The target was a GAF domain-containing protein from Verrucomicrobiales.

Target sequence: MRMEYLDPRAWMNGILADFNCQTGTLHRADEAGQMLSLVAQVGVPAFLVERISKIPFGKGIAGVAAATREPVELCNLQQDLGGIAKPDAQKTQVSGSLAVPVFSKESGKVIGTLGVGMVEPHEFSEAEKERLKAVAESIAPWLESQQPAK

Starting minibinder sequence: GAEIEIALLANYLFYMTIEDVREALEAMLRKYGGRLSREMRRLIRRAIRELRRMGRGDEEEVFRILARLLRVFREERRRRQ

Modelled complex:
Amino acid sequence: MRMEYLDPRAWMNGILADFNCQTGTLHRADEAGQMLSLVAQVGVPAFLVERISKIPFGKGIAGVAAATREPVELCNLQQDLGGIAKPDAQKTQVSGSLAVPVFSKESGKVIGTLGVGMVEPHEFSEAEKERLKAVAESIAPWLESQQPAK
Amino acid sequence: GAEIEIALLANYLFYMTIEDVREALEAMLRKYGGRLSREMRRLIRRAIRELRRMGRGDEEEVFRILARLLRVFREERRRRQ
Repeated sequence: MRMEYLDPRAWMNGILADFNCQTGTLHRADEAGQMLSLVAQVGVPAFLVERISKIPFGKGIAGVAAATREPVELCNLQQDLGGIAKPDAQKTQVSGSLAVPVFSKESGKVIGTLGVGMVEPHEFSEAEKERLKAVAESIAPWLESQQPAK
Repeated sequence: GAEIEIALLANYLFYMTIEDVREALEAMLRKYGGRLSREMRRLIRRAIRELRRMGRGDEEEVFRILARLLRVFREERRRRQ
């Protein structure tokens, strides 16, 4: 995706409509692969924005997606949190949430994460995960071009 | 609405302390007040009391509390339709 200038919030609103989700987040990974910094969000309540502005690799769905290089759902972490054997139907009663890593085409490193969330319970299909991964792939050049000012 | 905010608490729970969740629920009672049913206000107050008794390591119980609130919200929403 060639991006002279992209409004990440407008881009994210399109994604949310396509996935029937109410929240979206885009984080950028540091070079060391240790921390994610919030680049853009839509729909996250104001009191939560600071809590998600810096996320260590391995923490929460975004941090685990970055560390494992795989899509991660909220229900996956709920199962791990309690030691409950997978699958457990009760885990889907809160809400649906999914994060995927964003990879650099040049280095193959994790350069960020893309997350979506919805109010309703939802288990994301493999097709939905593949679609979100493809979206993440399309934003990777823009994300790399947004280097922090020195 | 209140239902959306509780669902979003669940989405981001791993970034919050139990105190954060309790304070969010208290704020929702103040924000939505009479727009919440009597049953829902009672359940949120119960959730707040349960959260006060909790410490580190009780995060799975927080998910169960949020799930219980969401089930009632969703049931009430269906009845209004």

All structures and binding outcomes here were predicted by computation rather than measured.

In trial 1, E60R made for a worse predicted binder than the starting design, which remained the parent. E60, on binder helix 4, had only grazed the target's L81 and G82. The arginine hydrogen-bonded to the L81 backbone, but binder F63 stopped packing against that same leucine. The new bond may have been worth less than the lost hydrophobic contact.

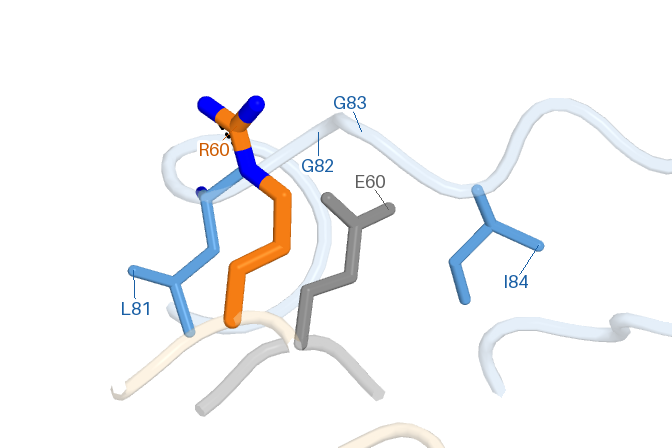
E60R is shown near target L81, G82, G83 and I84, with the old side chain gray, the new one orange and target residues blue. Each close-up shows one of several predicted models, with close polar atoms joined by dashes; the discussion ignores those that don't recur across predictions.

In trial 2, A7I rendered the binder far less potent in the predictions. A7, on helix 1, had rested against target V119 while its backbone hydrogen-bonded to target S95. Isoleucine kept the V119 contact but lost the bond, and binder I4 and N11 came away from target V119 and S97, respectively. The branched side chain was probably too bulky to let the helix sit close.

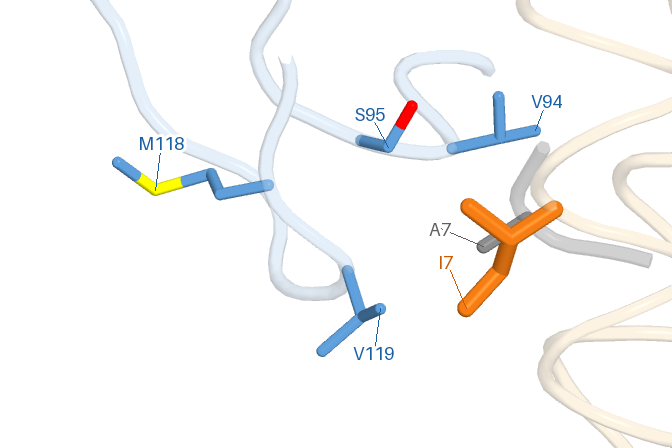
A7I is shown with target V94, S95, M118 and V119.

Predicted binding by the Y15F variant, trial 3, trailed that of the parent. This binder loop tyrosine had lain against target I52, I55, K59 and G60 and hydrogen-bonded to the backbone of I61 and A62. Phenylalanine, lacking the hydroxyl, lost those bonds and the I52 contact. That suggested the site needed a polar tip to anchor the ring.

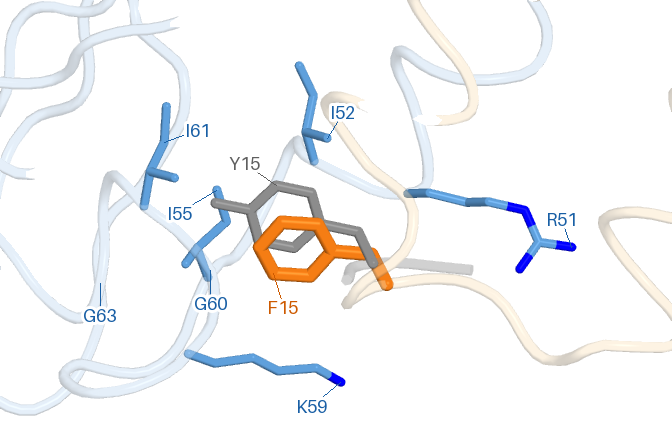
Y15F is shown among target I52, I55, K59, G60 and I61.

For L8A, trial 4, the computed call was that binding went up. The helix 1 leucine had touched target T23 and P45, whereas alanine reached only P45. Elsewhere, binder E3 picked up target V119, binder E5 met P45, and binder Y15 bonded to the backbone of target K59. A smaller side chain may have let the helix settle better, outweighing the loss of binder Y12's hydrogen bond to T23 and binder F14's contact with target L74. L8A was carried forward.

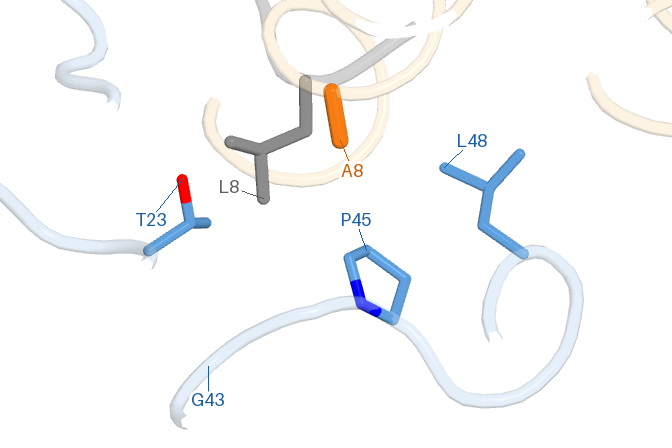
L8A is shown beside target T23, G43, P45 and L48.

Trial 5 introduced L66M into the new parent, and what came out was a decline in predicted binding. At this helix 4 position, leucine and methionine alike only brushed target V94. Binder F14 regained target L74, while binder A67 lost V94. These small shifts did not clearly explain the result.

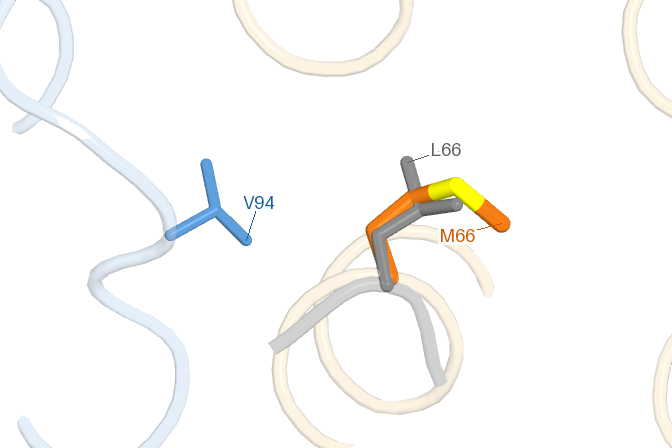
L66M is shown next to target V94.

Compared with the parent, the binder carrying N11H in trial 6 showed a gain in predicted affinity. N11, on helix 1, had hydrogen-bonded to target S95 and leaned on S97. Histidine kept both, added hydrogen bonds to the backbone of target G96 and M118, and packed against G117 and M118. Binder I4 also reached target T23. An imidazole ring combines a donor, an acceptor and a flat face, which likely suited this stretch of accessible backbone. L8A+N11H became the parent.

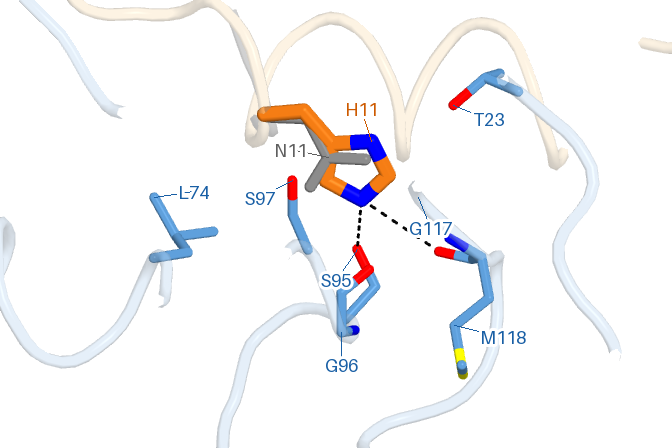
N11H is shown with target S95, G96, S97, G117 and M118.

In trial 7, E59Q made for an essentially unchanged binder in the predictions. The helix 4 glutamate had packed against target L81, and glutamine only skimmed it. Neither that contact nor the negative charge appeared to matter much, and the mutation was not kept.

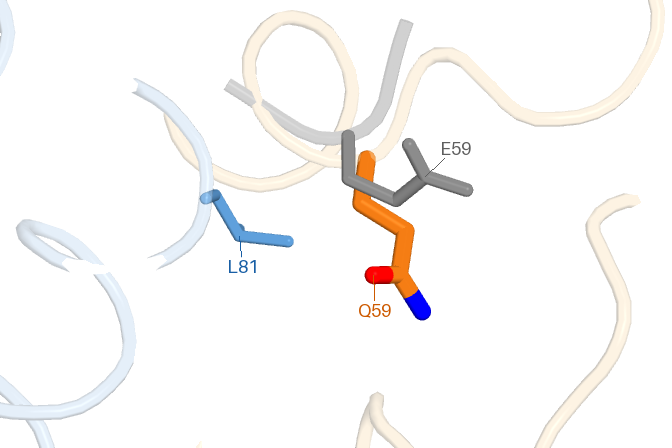
E59Q is shown beside target L81.

In trial 8, A10R was predicted to render the binder less potent. The helix 1 alanine had sat against target V94, and arginine exchanged that contact for a hydrogen bond to the backbone of target S95. Meanwhile binder H11 lost its own bond to S95, and binder I4 left target Q22 and T23. Binder Y12, F14 and Y15 gained contacts, but apparently too little to pay for disturbing helix 1.

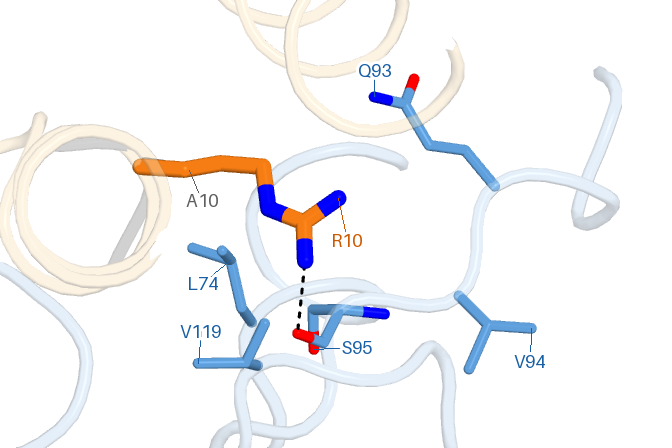
A10R is shown near target Q93, V94, S95 and V119.

Modelled binding by the F63S variant, trial 9, fell behind that of the parent. F63, on helix 4, had spanned target L74, Q78, L81 and V94, a mostly hydrophobic patch. Serine offered only a hydrogen bond to Q78. Binder A10 and A67 also lost V94, and binder H11 lost its bond to target S95. A small polar group seemed a poor substitute for the ring.

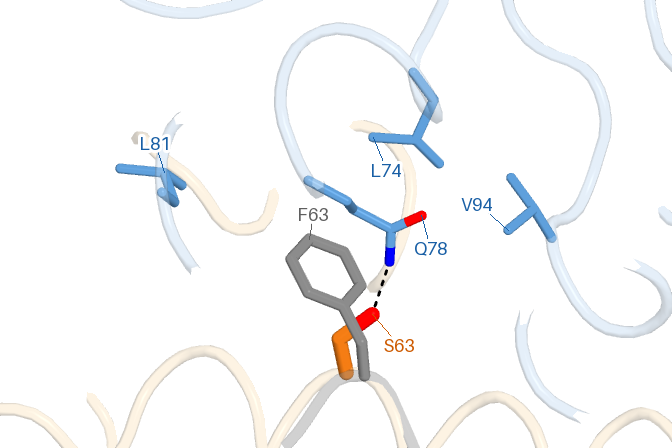
F63S is shown with target L74, Q78, L81 and V94.

The call for F63A, trial 10, was that predicted binding went down. Alanine made only glancing contact with target Q78, T92 and V94, and the rest of the interface held. This pointed more directly to the value of the phenyl ring's own packing, since a nonpolar but tiny side chain could not replace it.

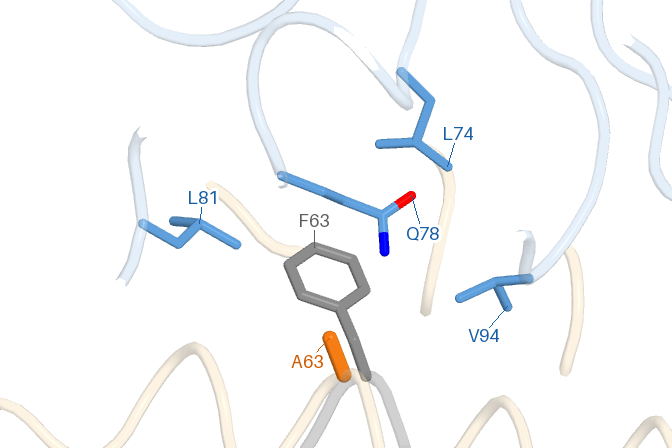
F63A is shown facing target L74, Q78, L81 and V94.

Introducing F63N in trial 11 brought a large decline in predicted binding. Asparagine still packed against target Q78 but gave up L74, L81 and V94, and binder E3 came near the like-charged target E120. Lost hydrophobic coverage fitted all three replacements of F63, although the contacts left it unclear why this one cost so much more.

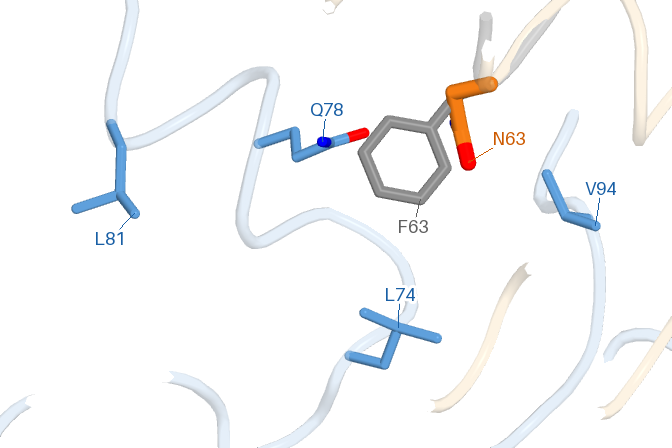
F63N is shown alongside target L74, Q78, L81 and V94.

Relative to the parent, the binder carrying R74Q in trial 12 showed no real change in computed affinity. The helix 4 arginine had hydrogen-bonded to the backbone of target V119 and rested on P121, while glutamine scarcely reached either. Those contacts may have been worth little once the cost of ordering a long, flexible side chain was paid. The parent kept R74.

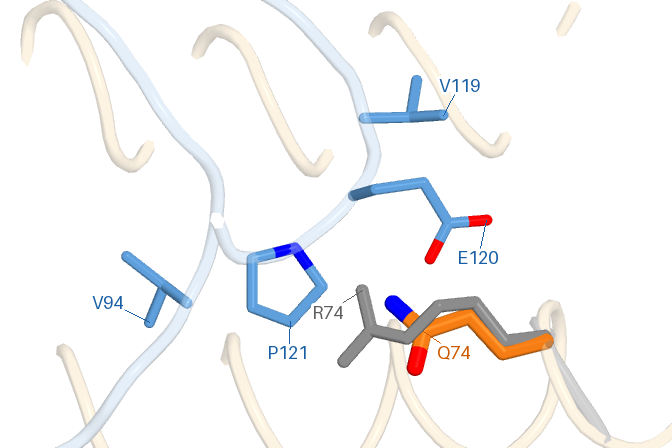
R74Q is shown near target V119, E120 and P121.

In trial 13, F14W made for a binder predicted to be about as good as the parent. The loop phenylalanine had contacted target G60, L77 and L81. Tryptophan held G60 and L77 and swapped L81 for L74, while binder Y15 lost its bond to the backbone of target I61. The gains and losses seemed to cancel, and F14 stayed.

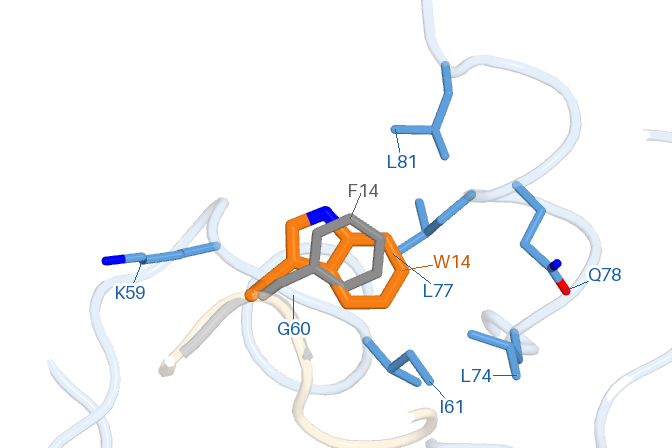
F14W is shown among target G60, L74, L77 and L81.

In trial 14, A8E rendered the binder far less potent, according to the predictions. Alanine had touched only target P45, and glutamate added both packing and a hydrogen bond with target T23. However, binder Y15 lost its bond to target I61, and binder E3 approached target E120. As with the original leucine, a larger residue probably fitted poorly here, and partly burying a charge may have added to the cost.

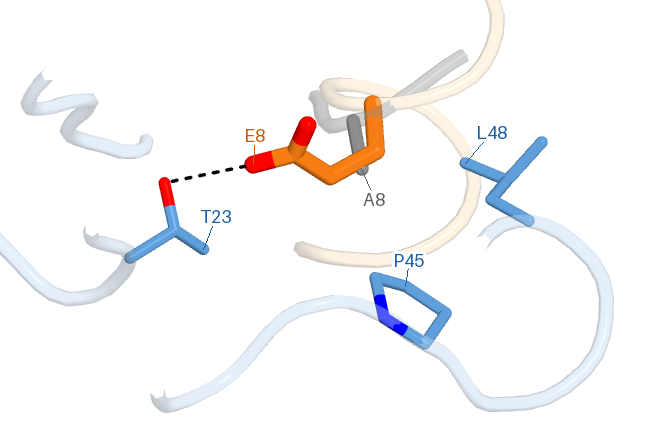
A8E is shown beside target T23, P45 and L48.

Predicted binding by the R64N variant, trial 15, resembled that of the parent. The helix 4 arginine had made no lasting contact with the target, whereas asparagine hydrogen-bonded to target T92. Such a bond can merely replace one to water, which may be why it brought no benefit. The mutation was not adopted.

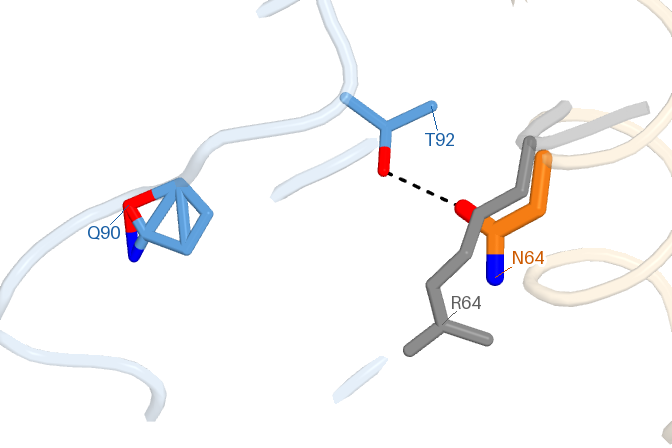
R64N is shown with target Q90 and T92.

For F14H, trial 16, the computed call was that binding stayed flat. Histidine retained the loop's contacts with target G60 and L77 but let go of L81. Phenylalanine, tryptophan and histidine all reached G60 and L77, so a ring covering those residues may have been sufficient. The parent again kept F14.

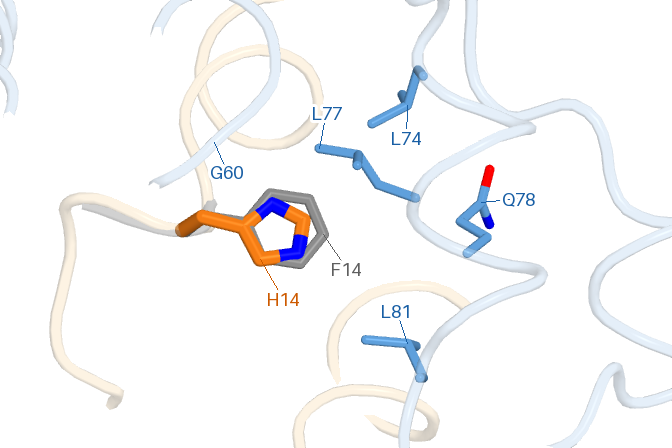
F14H is shown near target G60, L74, L77 and L81.

Introducing A67E in trial 17 gave no appreciable shift in predicted binding. The helix 4 alanine had packed against target V94, and glutamate kept that contact while also reaching target Q93. Its carboxylate could presumably stay in water, costing little and adding little. The mutation was left out.

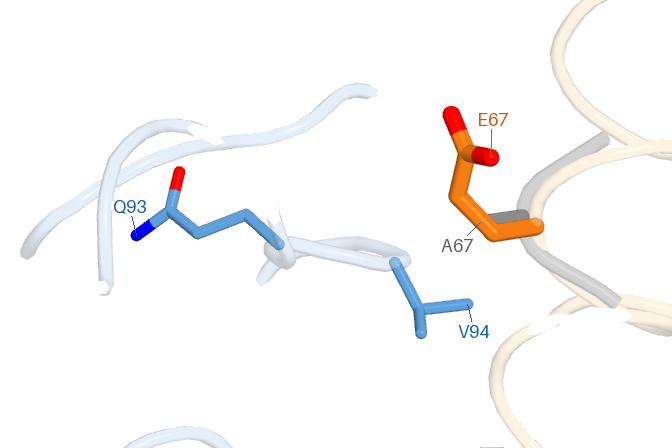
A67E is shown next to target Q93 and V94.

The best design overall was L8A+N11H. It was predicted to bind far better than the starting design, and its interface was modelled with confidence.

Final sequence: GAEIEIAALAHYLFYMTIEDVREALEAMLRKYGGRLSREMRRLIRRAIRELRRMGRGDEEEVFRILARLLRVFREERRRRQ

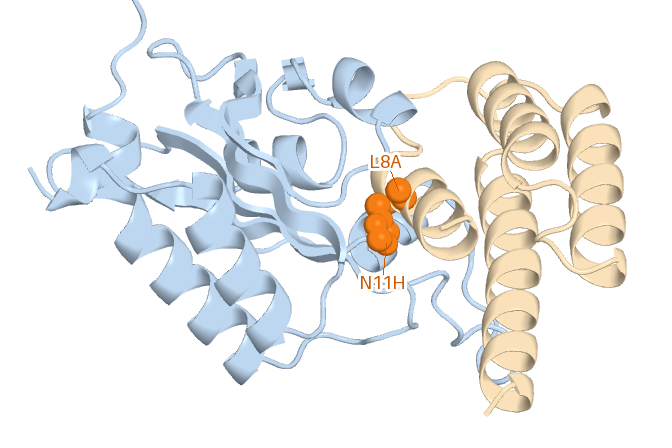
The whole final complex is shown with the target pale blue, the binder pale orange and the L8A and N11H side chains as orange spheres.

For a binder to this target, the predictions favored a close-fitting helix 1, with alanine at binder positions 7, 8 and 10 against target V119, P45 and V94, respectively. At binder position 11 they favored histidine, which bonded to target S95 and the backbone of G96 and M118. In the binder loop, position 15 did better with a tyrosine able to bond to the target backbone around I61, while position 14 accepted each aromatic ring tried. On helix 4, the preference was for a large hydrophobic ring at position 63, covering target L74, Q78, L81 and V94, and for leucine over methionine at 66.

Binder positions 59, 64, 67 and 74 tolerated the polar or charged replacements tested. The predictions disfavored bulky or charged side chains at the three helix 1 alanines, removal of the Y15 hydroxyl, and small or polar residues in place of F63. An extra hydrogen bond did not improve predicted binding when it came at the expense of existing packing.